Nanobody design against a Bifidobacterium antibiotic biosynthesis monooxygenase

Target sequence: MQTILTKCRIKPGKEALAHEWMHFLADHLEEGNATLPDEGVYIETWFLSEEPEGLWMYTYTIVDDVEVQQKQFKHSAHTIDDKHKAYMKECVDYDNIVMLKPSVTLGDYSVFGR

Starting nanobody, numbered sequentially like the target: QVQLVESGGGSVQPGESLRLSCQASGRNFRDLDMAWYRQAPGKQRELVARILILGIQLYGDSAWGRFTISRDNTRNTVYLQMTSLNVEDTAVYYCNGREQNYYTGSVTERYWGRGTQVTVSS

The predicted pose of the binder on its target:
């Protein structure tokens, strides 16, 4: 099980589209949640942050194995993932990406079993 | 302290494929984020593809659907498989290595190869 935070910049001029992307995910939660088991993803949380240098997207993920997740997402047959990938292509500046591992995690995991 | 040497460039016709290789020497290849950049004449250098140490593959606008980045940590090598090449892909392709502290997010070192020429012409 891996916990990862990624931070990437939204391309200048694509800020409105990035907000549209988040609304798309929010409007399709049931369908989006249904894609996660195939990828081995337990939690995927998305944040947009306005910072002095631009709009940034933070993604917090708890996953079984990132390498497996990447393979499953690449070959996904889920229709929602096609539109999700299109947003990624249009919005994300992968030249400005940082990945973080957790320094420490505190938690009461029993609440997720309810 | 890491040296990067690209190979596999050359001249091809539109629609053809090429595979670029980047051999790393020095320590800690498996701890580097690796990338391919390119620079066409008169243009700024742009990211083509990046592969992070956990195997996350990321592609710039020009590479979506046509190029694949991969790495072999036992051979200290990163690859770029390019398919469906067109004239706009003509550029010098540079291998890049990036050390990142994964607990602070800081980029501590960057390494560049000298580049390999790819020419697509009919």

All structures and binding changes were computed, not measured in the lab.

The first trial put isoleucine in place of Leu52 (CDR2), which packed on target Met99, and tryptophan in place of Arg98 (CDR3), which hydrogen-bonded to target Ile97's backbone. Predicted binding deteriorated sharply. No reliable complex emerged, leaving the cause unclear.

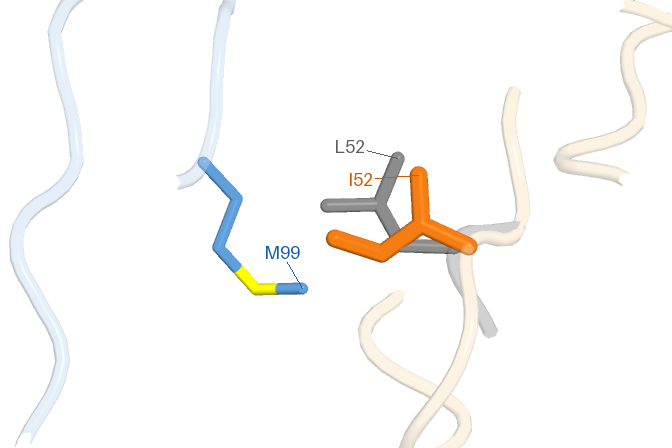
Isoleucine in place of Leu52 near target Met99, overlaid on the parent pose, with old side chain gray, new orange and target blue. Only one of the repeated predictions is pictured each time, with dashes for its possible hydrogen bonds; the description keeps to bonds found in a majority of the models.

Next came asparagine in place of Gly55, threonine in place of Gln57 and glutamate in place of Arg110. Only Gln57 had grazed the target, at Gln70 and Lys74. The predicted verdict was an impaired binder. Asn55 met target Glu67, Thr57 hydrogen-bonded to target Gln70, and binder Arg98 switched from Ile97 to Asp95, none of which clearly explained the loss.

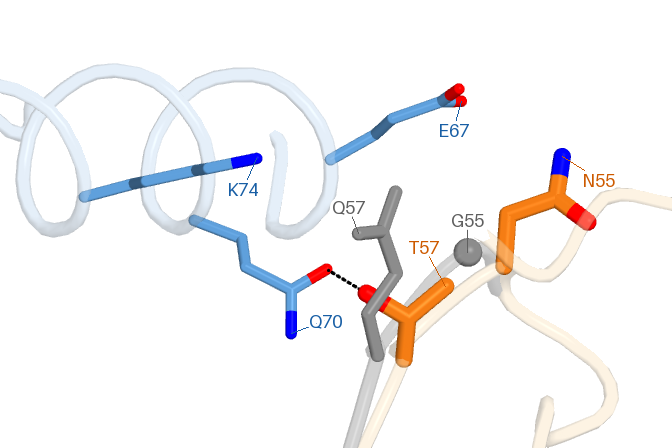
Substitutions at 55 and 57 beside target Glu67, Gln70 and Lys74.

Threonine in place of Gln57 returned, with valine in place of Gln100 and histidine in place of Tyr102. The latter two had contacted the target's Val98 to Lys101 stretch. The predicted outcome was a gain, and this became the parent sequence. Thr57's backbone bonded to target Gln70, Val100 kept the Val98 packing, and His102 took over Gln100's hydrogen bond to Met99's backbone. The two CDR3 residues may have divided the nonpolar and polar work better.

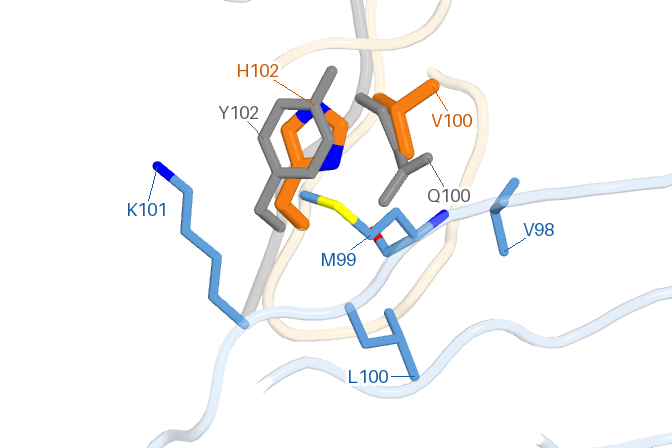
Substitutions at 100 and 102 along target Val98 to Lys101.

Serine in place of Val100, which packed on target Val98, accompanied aspartate in place of Gly105, which skimmed target Val98 and Leu100. This reduced predicted binding. Asp105 formed a salt bridge with target Lys7, but small, polar Ser100 lost its packing, perhaps the larger effect.

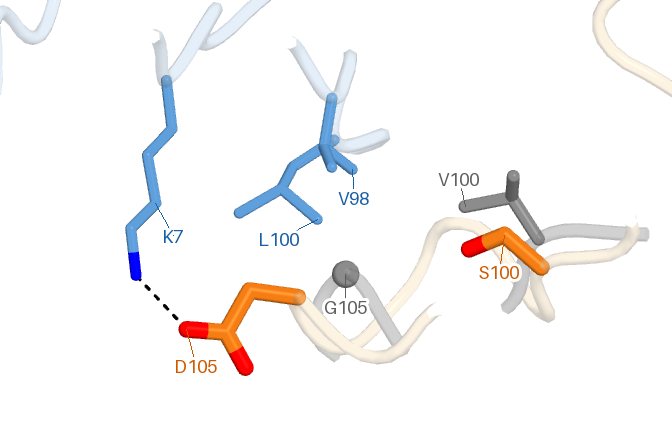
Substitutions at 100 and 105 near target Lys7, Val98 and Leu100.

Lysine in place of Arg50, leucine in place of Tyr59 and aspartate in place of His102 followed. Arg50 had bonded to target Tyr94 and Asp95, Tyr59 brushed Tyr94, and His102 held Met99 and Lys101. Modelled binding fell steeply, with no dependable pose. Lysine keeps the charge but may not reproduce arginine's several hydrogen bonds.

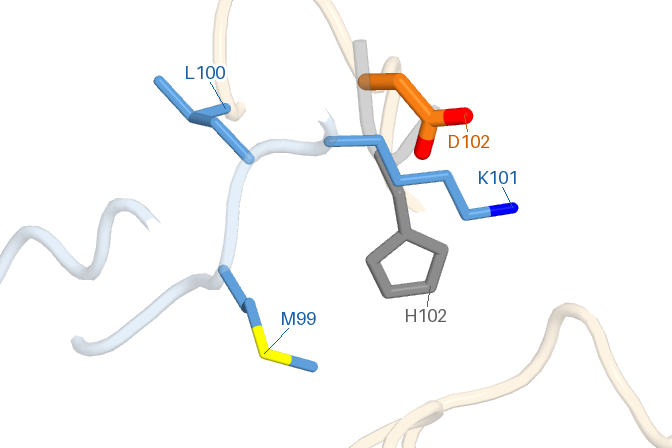
Aspartate in place of His102 beside target Met99 to Lys101.

The sixth trial used leucine in place of Ile56, tyrosine in place of His102 and asparagine in place of Tyr103. Ile56 had packed on target Val66, Gln70 and Met99, and the two rings on Lys101, with Tyr103 also covering Pro102. The prediction was a severely impaired binder. Its placement was uncertain, so contacts offered no explanation.

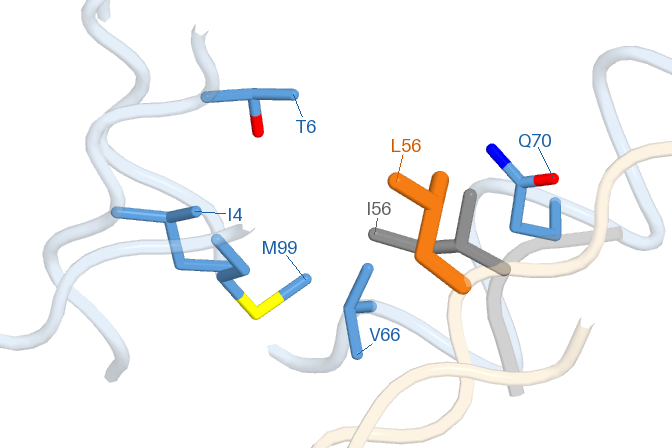
Leucine in place of Ile56 near target Val66, Gln70 and Met99.

Arginine in place of Tyr103 came with isoleucine in place of Thr104 and alanine in place of Val107, two residues that only grazed target Leu100 and Val98. The computed outcome was a large loss, without a trustworthy pose. Arg103's positive charge may have been unwelcome beside target Lys101.

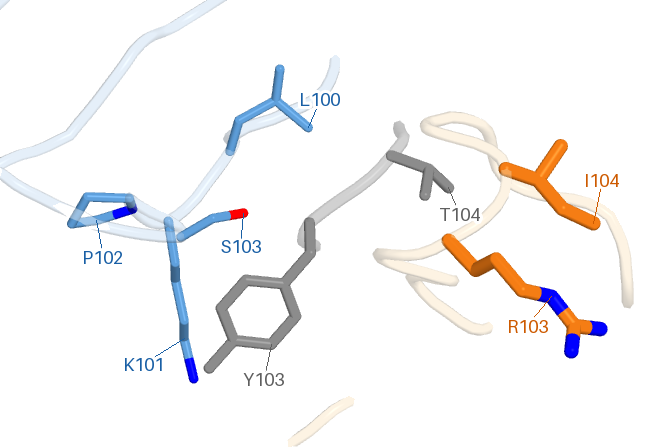
Substitutions at 103 and 104 near target Leu100 to Ser103, overlaid on the parent pose.

Leucine in place of Ile56 was then combined with alanine in place of Thr57, whose backbone bonded to target Gln70, and glutamine in place of His102. Predicted binding was reduced. Leu56 missed target Val66, Ala57 lost the Gln70 bond, and Gln102 held Lys101 but not Met99, so several small losses may have added up.

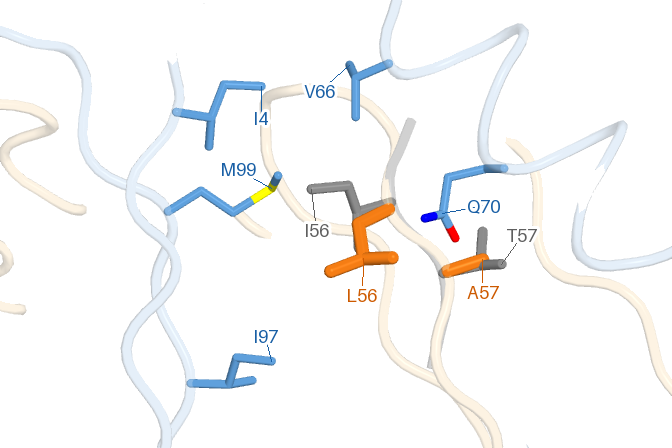
Substitutions at 56 and 57 near target Val66, Gln70 and Met99.

Asparagine in place of Gly55, which skimmed target Glu67 and Gln70, was paired with glutamate in place of Tyr103, which lay on target Lys101 and Pro102. Predicted binding persisted about unchanged, and the parent sequence stayed. Asn55 hydrogen-bonded to Glu67 while Glu103 lost the ring's packing, possibly cancelling out.

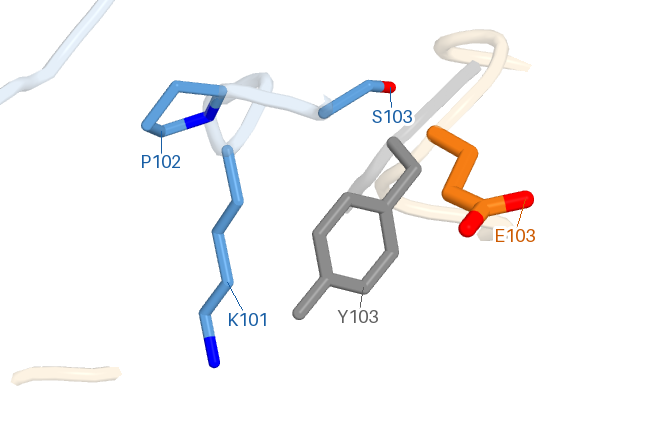
Glutamate in place of Tyr103 near target Lys101 to Ser103.

The tenth trial introduced proline in place of Leu54, phenylalanine in place of Ile56 and leucine in place of Tyr59. The first two had packed on target Val66 and Met99. The modelled verdict was an impaired binder. Phe56 reached target Met88, but binder positions 53 and 54 left Met99 and Thr57 lost its bond, suggesting a distorted loop.

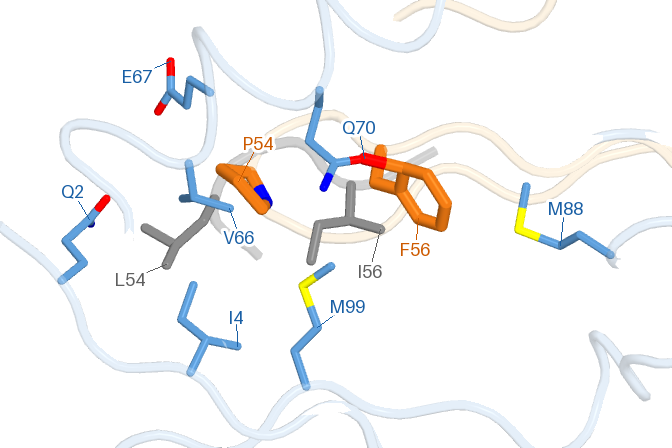
Substitutions at 54 and 56 near target Val66, Met88 and Met99.

Tyrosine in place of Arg50, the partner of target Asp95, was tested with tyrosine in place of Leu54 and arginine in place of Tyr59. The predicted outcome was a heavy loss. Tyr54 added packing on target Ile4 and Lys101, and Tyr50 and Arg59 rested on Tyr94, but this apparently could not offset losing position 50's salt bridge.

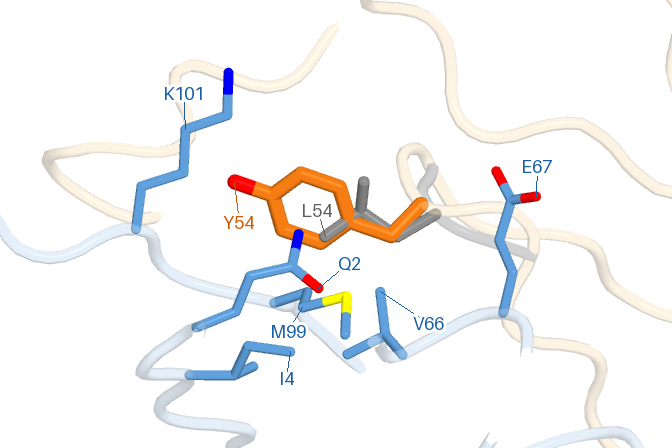
Tyrosine in place of Leu54 near target Ile4, Val66, Met99 and Lys101.

Asparagine in place of Gly55 and leucine in place of Ile56 were next joined by phenylalanine in place of Leu58, which packed on target Tyr94 and Ile97. This improved predicted binding and became the parent sequence. Asn55 bonded to target Glu67, while Leu56 and Phe58 kept their predecessors' partners. The ring may have filled its hydrophobic patch better, though no substitution was isolated.

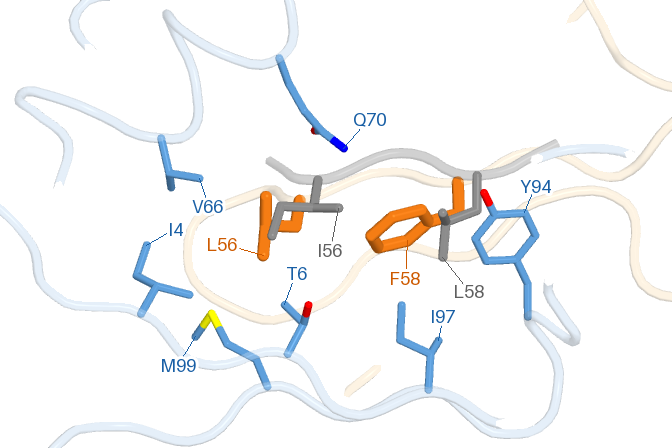
Substitutions at 56 and 58 near target Val66, Tyr94, Ile97 and Met99.

Leucine in place of Thr57, at target Gln70, came with glutamate in place of Arg98, which bonded to the backbones of target Asp95 and Ile97. Computed binding deteriorated. Leu57 kept the Gln70 bond, but Glu98 disengaged and binder Arg50 lost its salt bridge. A negative charge probably suited the surroundings of Asp95 poorly.

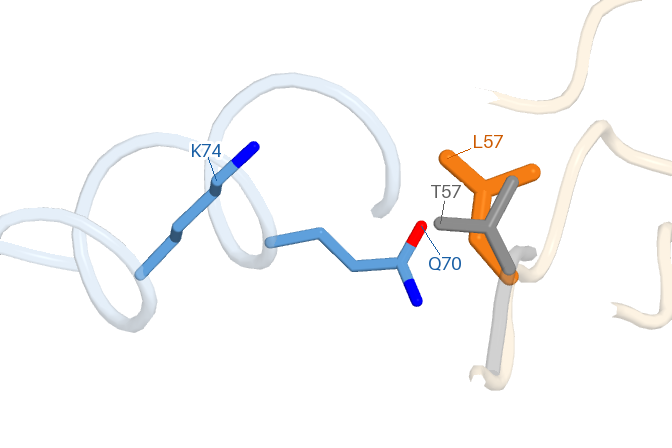
Leucine in place of Thr57 beside target Gln70 and Lys74.

Tryptophan in place of Tyr59, which brushed target Lys74 and Tyr94, accompanied glutamate in place of Arg110, which had no lasting contact. The predicted verdict was an improved binder, adopted as the parent sequence. Trp59 packed on Lys74, plausibly because a broad ring suits lysine's long chain. Glu110 stayed clear of the target, its contribution unknown.

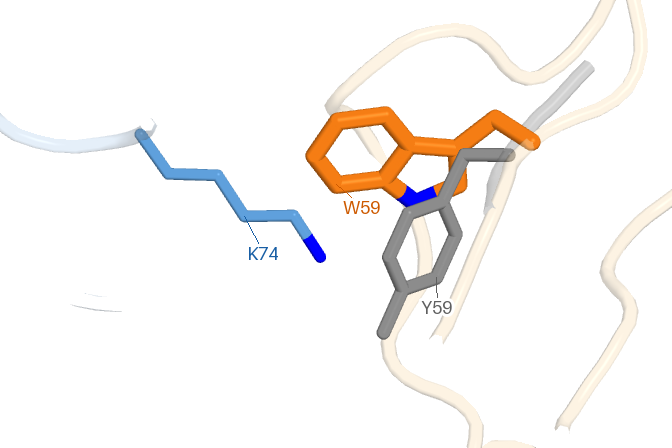
Tryptophan in place of Tyr59 beside target Lys74.

Next were threonine in place of Asn55, serine in place of Thr57 and phenylalanine in place of Thr104. These had respectively bonded to target Glu67, bonded to Gln70 and Lys74, and grazed Leu100. The modelled outcome was a large loss. The binder shifted, Ser57 moving to target Glu39 and Phe73 and Phe58 leaving Tyr94, suggesting that the former hydrogen bonds had helped position CDR2.

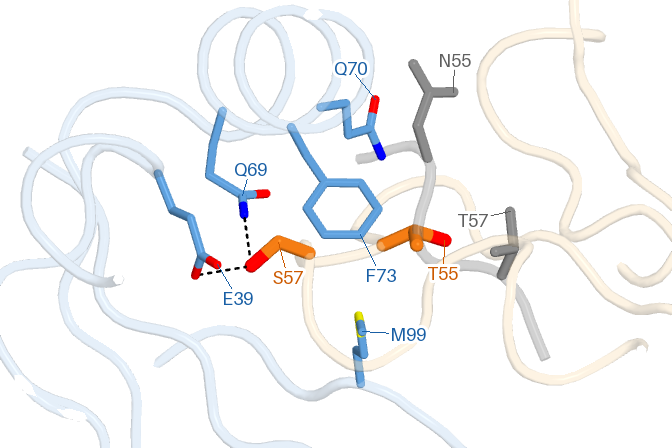
Substitutions at 55 and 57 near target Glu39, Gln70 and Phe73, with the old binder overlaid on the new pose.

Leucine in place of Trp59, which lay on target Lys74, was tried with leucine in place of Val100 and phenylalanine in place of Val107, both near target Val98. This reduced expected binding. Leu100 retained Val98, but Leu59 left Lys74 and binder His102 lost its Met99 bond and Lys101 packing, either of which might have mattered.

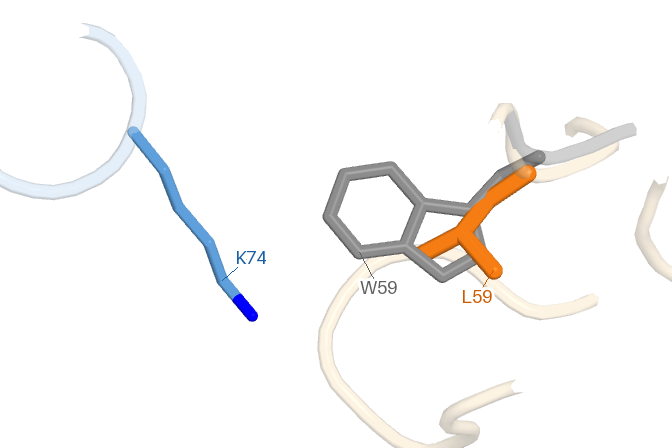
Leucine in place of Trp59 near target Lys74.

Valine in place of Leu52, which packed on target Ile97, and valine in place of Leu54, on target Val66 and Met99, came with isoleucine in place of Val107. Predicted binding deteriorated greatly. Both valines hardly reached the target, probably being too short, and binder Thr57 and Trp59 loosened from Lys74.

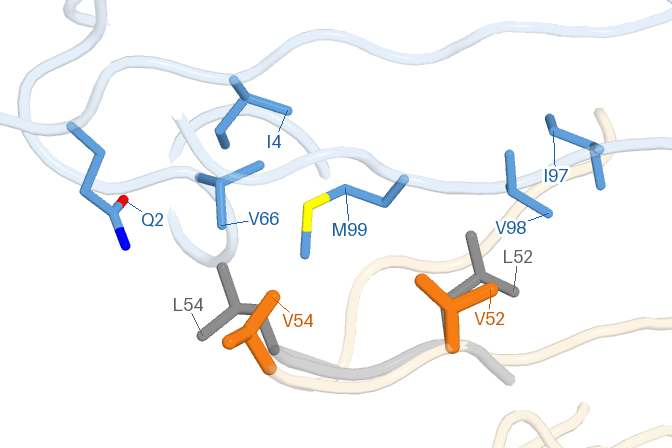
Substitutions at 52 and 54 near target Val66, Ile97 and Met99.

Glutamate in place of Arg50, isoleucine in place of Phe58 and glutamate in place of Gly105 followed. The first two had engaged the target's Tyr94 to Ile97 stretch. The prediction was a badly impaired binder with no reliable placement. Repulsion between Glu50 and target Asp95 was a likely contributor.

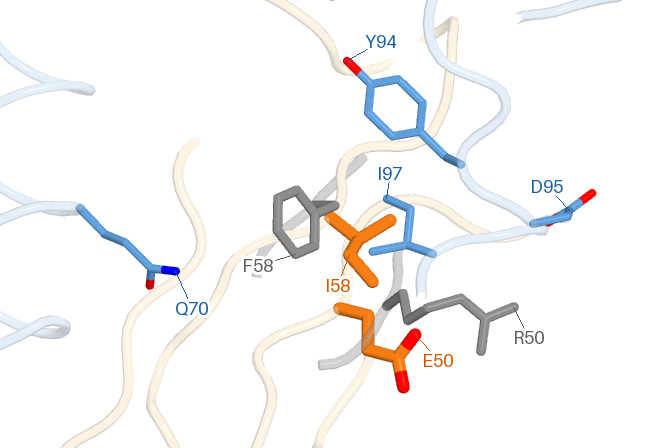
Substitutions at 50 and 58 near target Tyr94, Asp95 and Ile97.

Tryptophan in place of Phe58, phenylalanine in place of Trp59 and leucine in place of Gly105 altered residues lying near target Tyr94, Lys74 and Val98, respectively. The computed outcome was a steep loss. No convincing complex formed, so crowding at 58 or 105 remained conjecture.

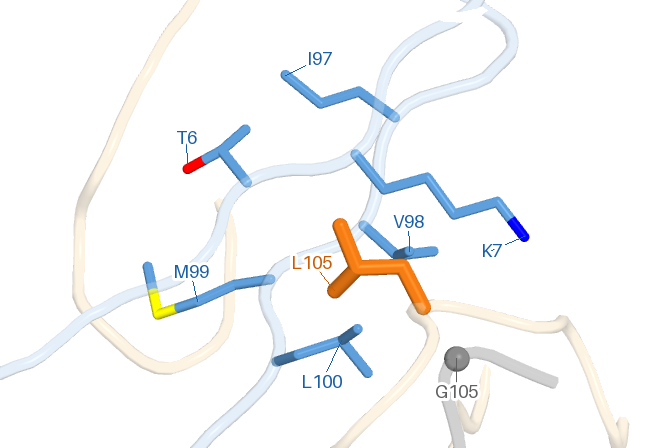
Leucine in place of Gly105 near target Val98 and Leu100, overlaid on the parent pose.

The best design carried Asn55, Leu56, Thr57, Phe58, Trp59, Val100, His102 and Glu110, and was predicted to bind far better than the start, with a confidently modelled interface.

Final sequence: QVQLVESGGGSVQPGESLRLSCQASGRNFRDLDMAWYRQAPGKQRELVARILILNLTFWGDSAWGRFTISRDNTRNTVYLQMTSLNVEDTAVYYCNGREVNHYTGSVTEEYWGRGTQVTVSS

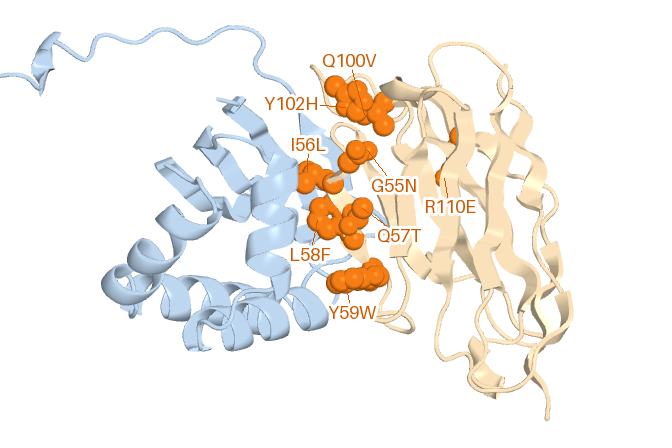
The final complex, target pale blue and binder pale orange, with changed side chains as orange spheres.

The predictions favored arginines at binder positions 50 and 98, with Tyr37, around target Asp95. They favored sizeable aliphatic side chains at 52, 53, 54 and 56 over target Val66, Ile97 and Met99, and phenylalanine at 58 against Tyr94 and Ile97. Along the target helix, they preferred hydrogen bonding from Asn55 and Thr57 to Glu67, Gln70 and Lys74, with Trp59 covering Lys74. In CDR3, they favored valine at 100 on target Val98 and histidine at 102 bonding to the Met99 and Lys101 backbones. They disfavored variants that replaced either arginine, shortened Leu52 and Leu54, or swapped out Gly105, although every substitution was tested in combination, so individual effects remained inferences.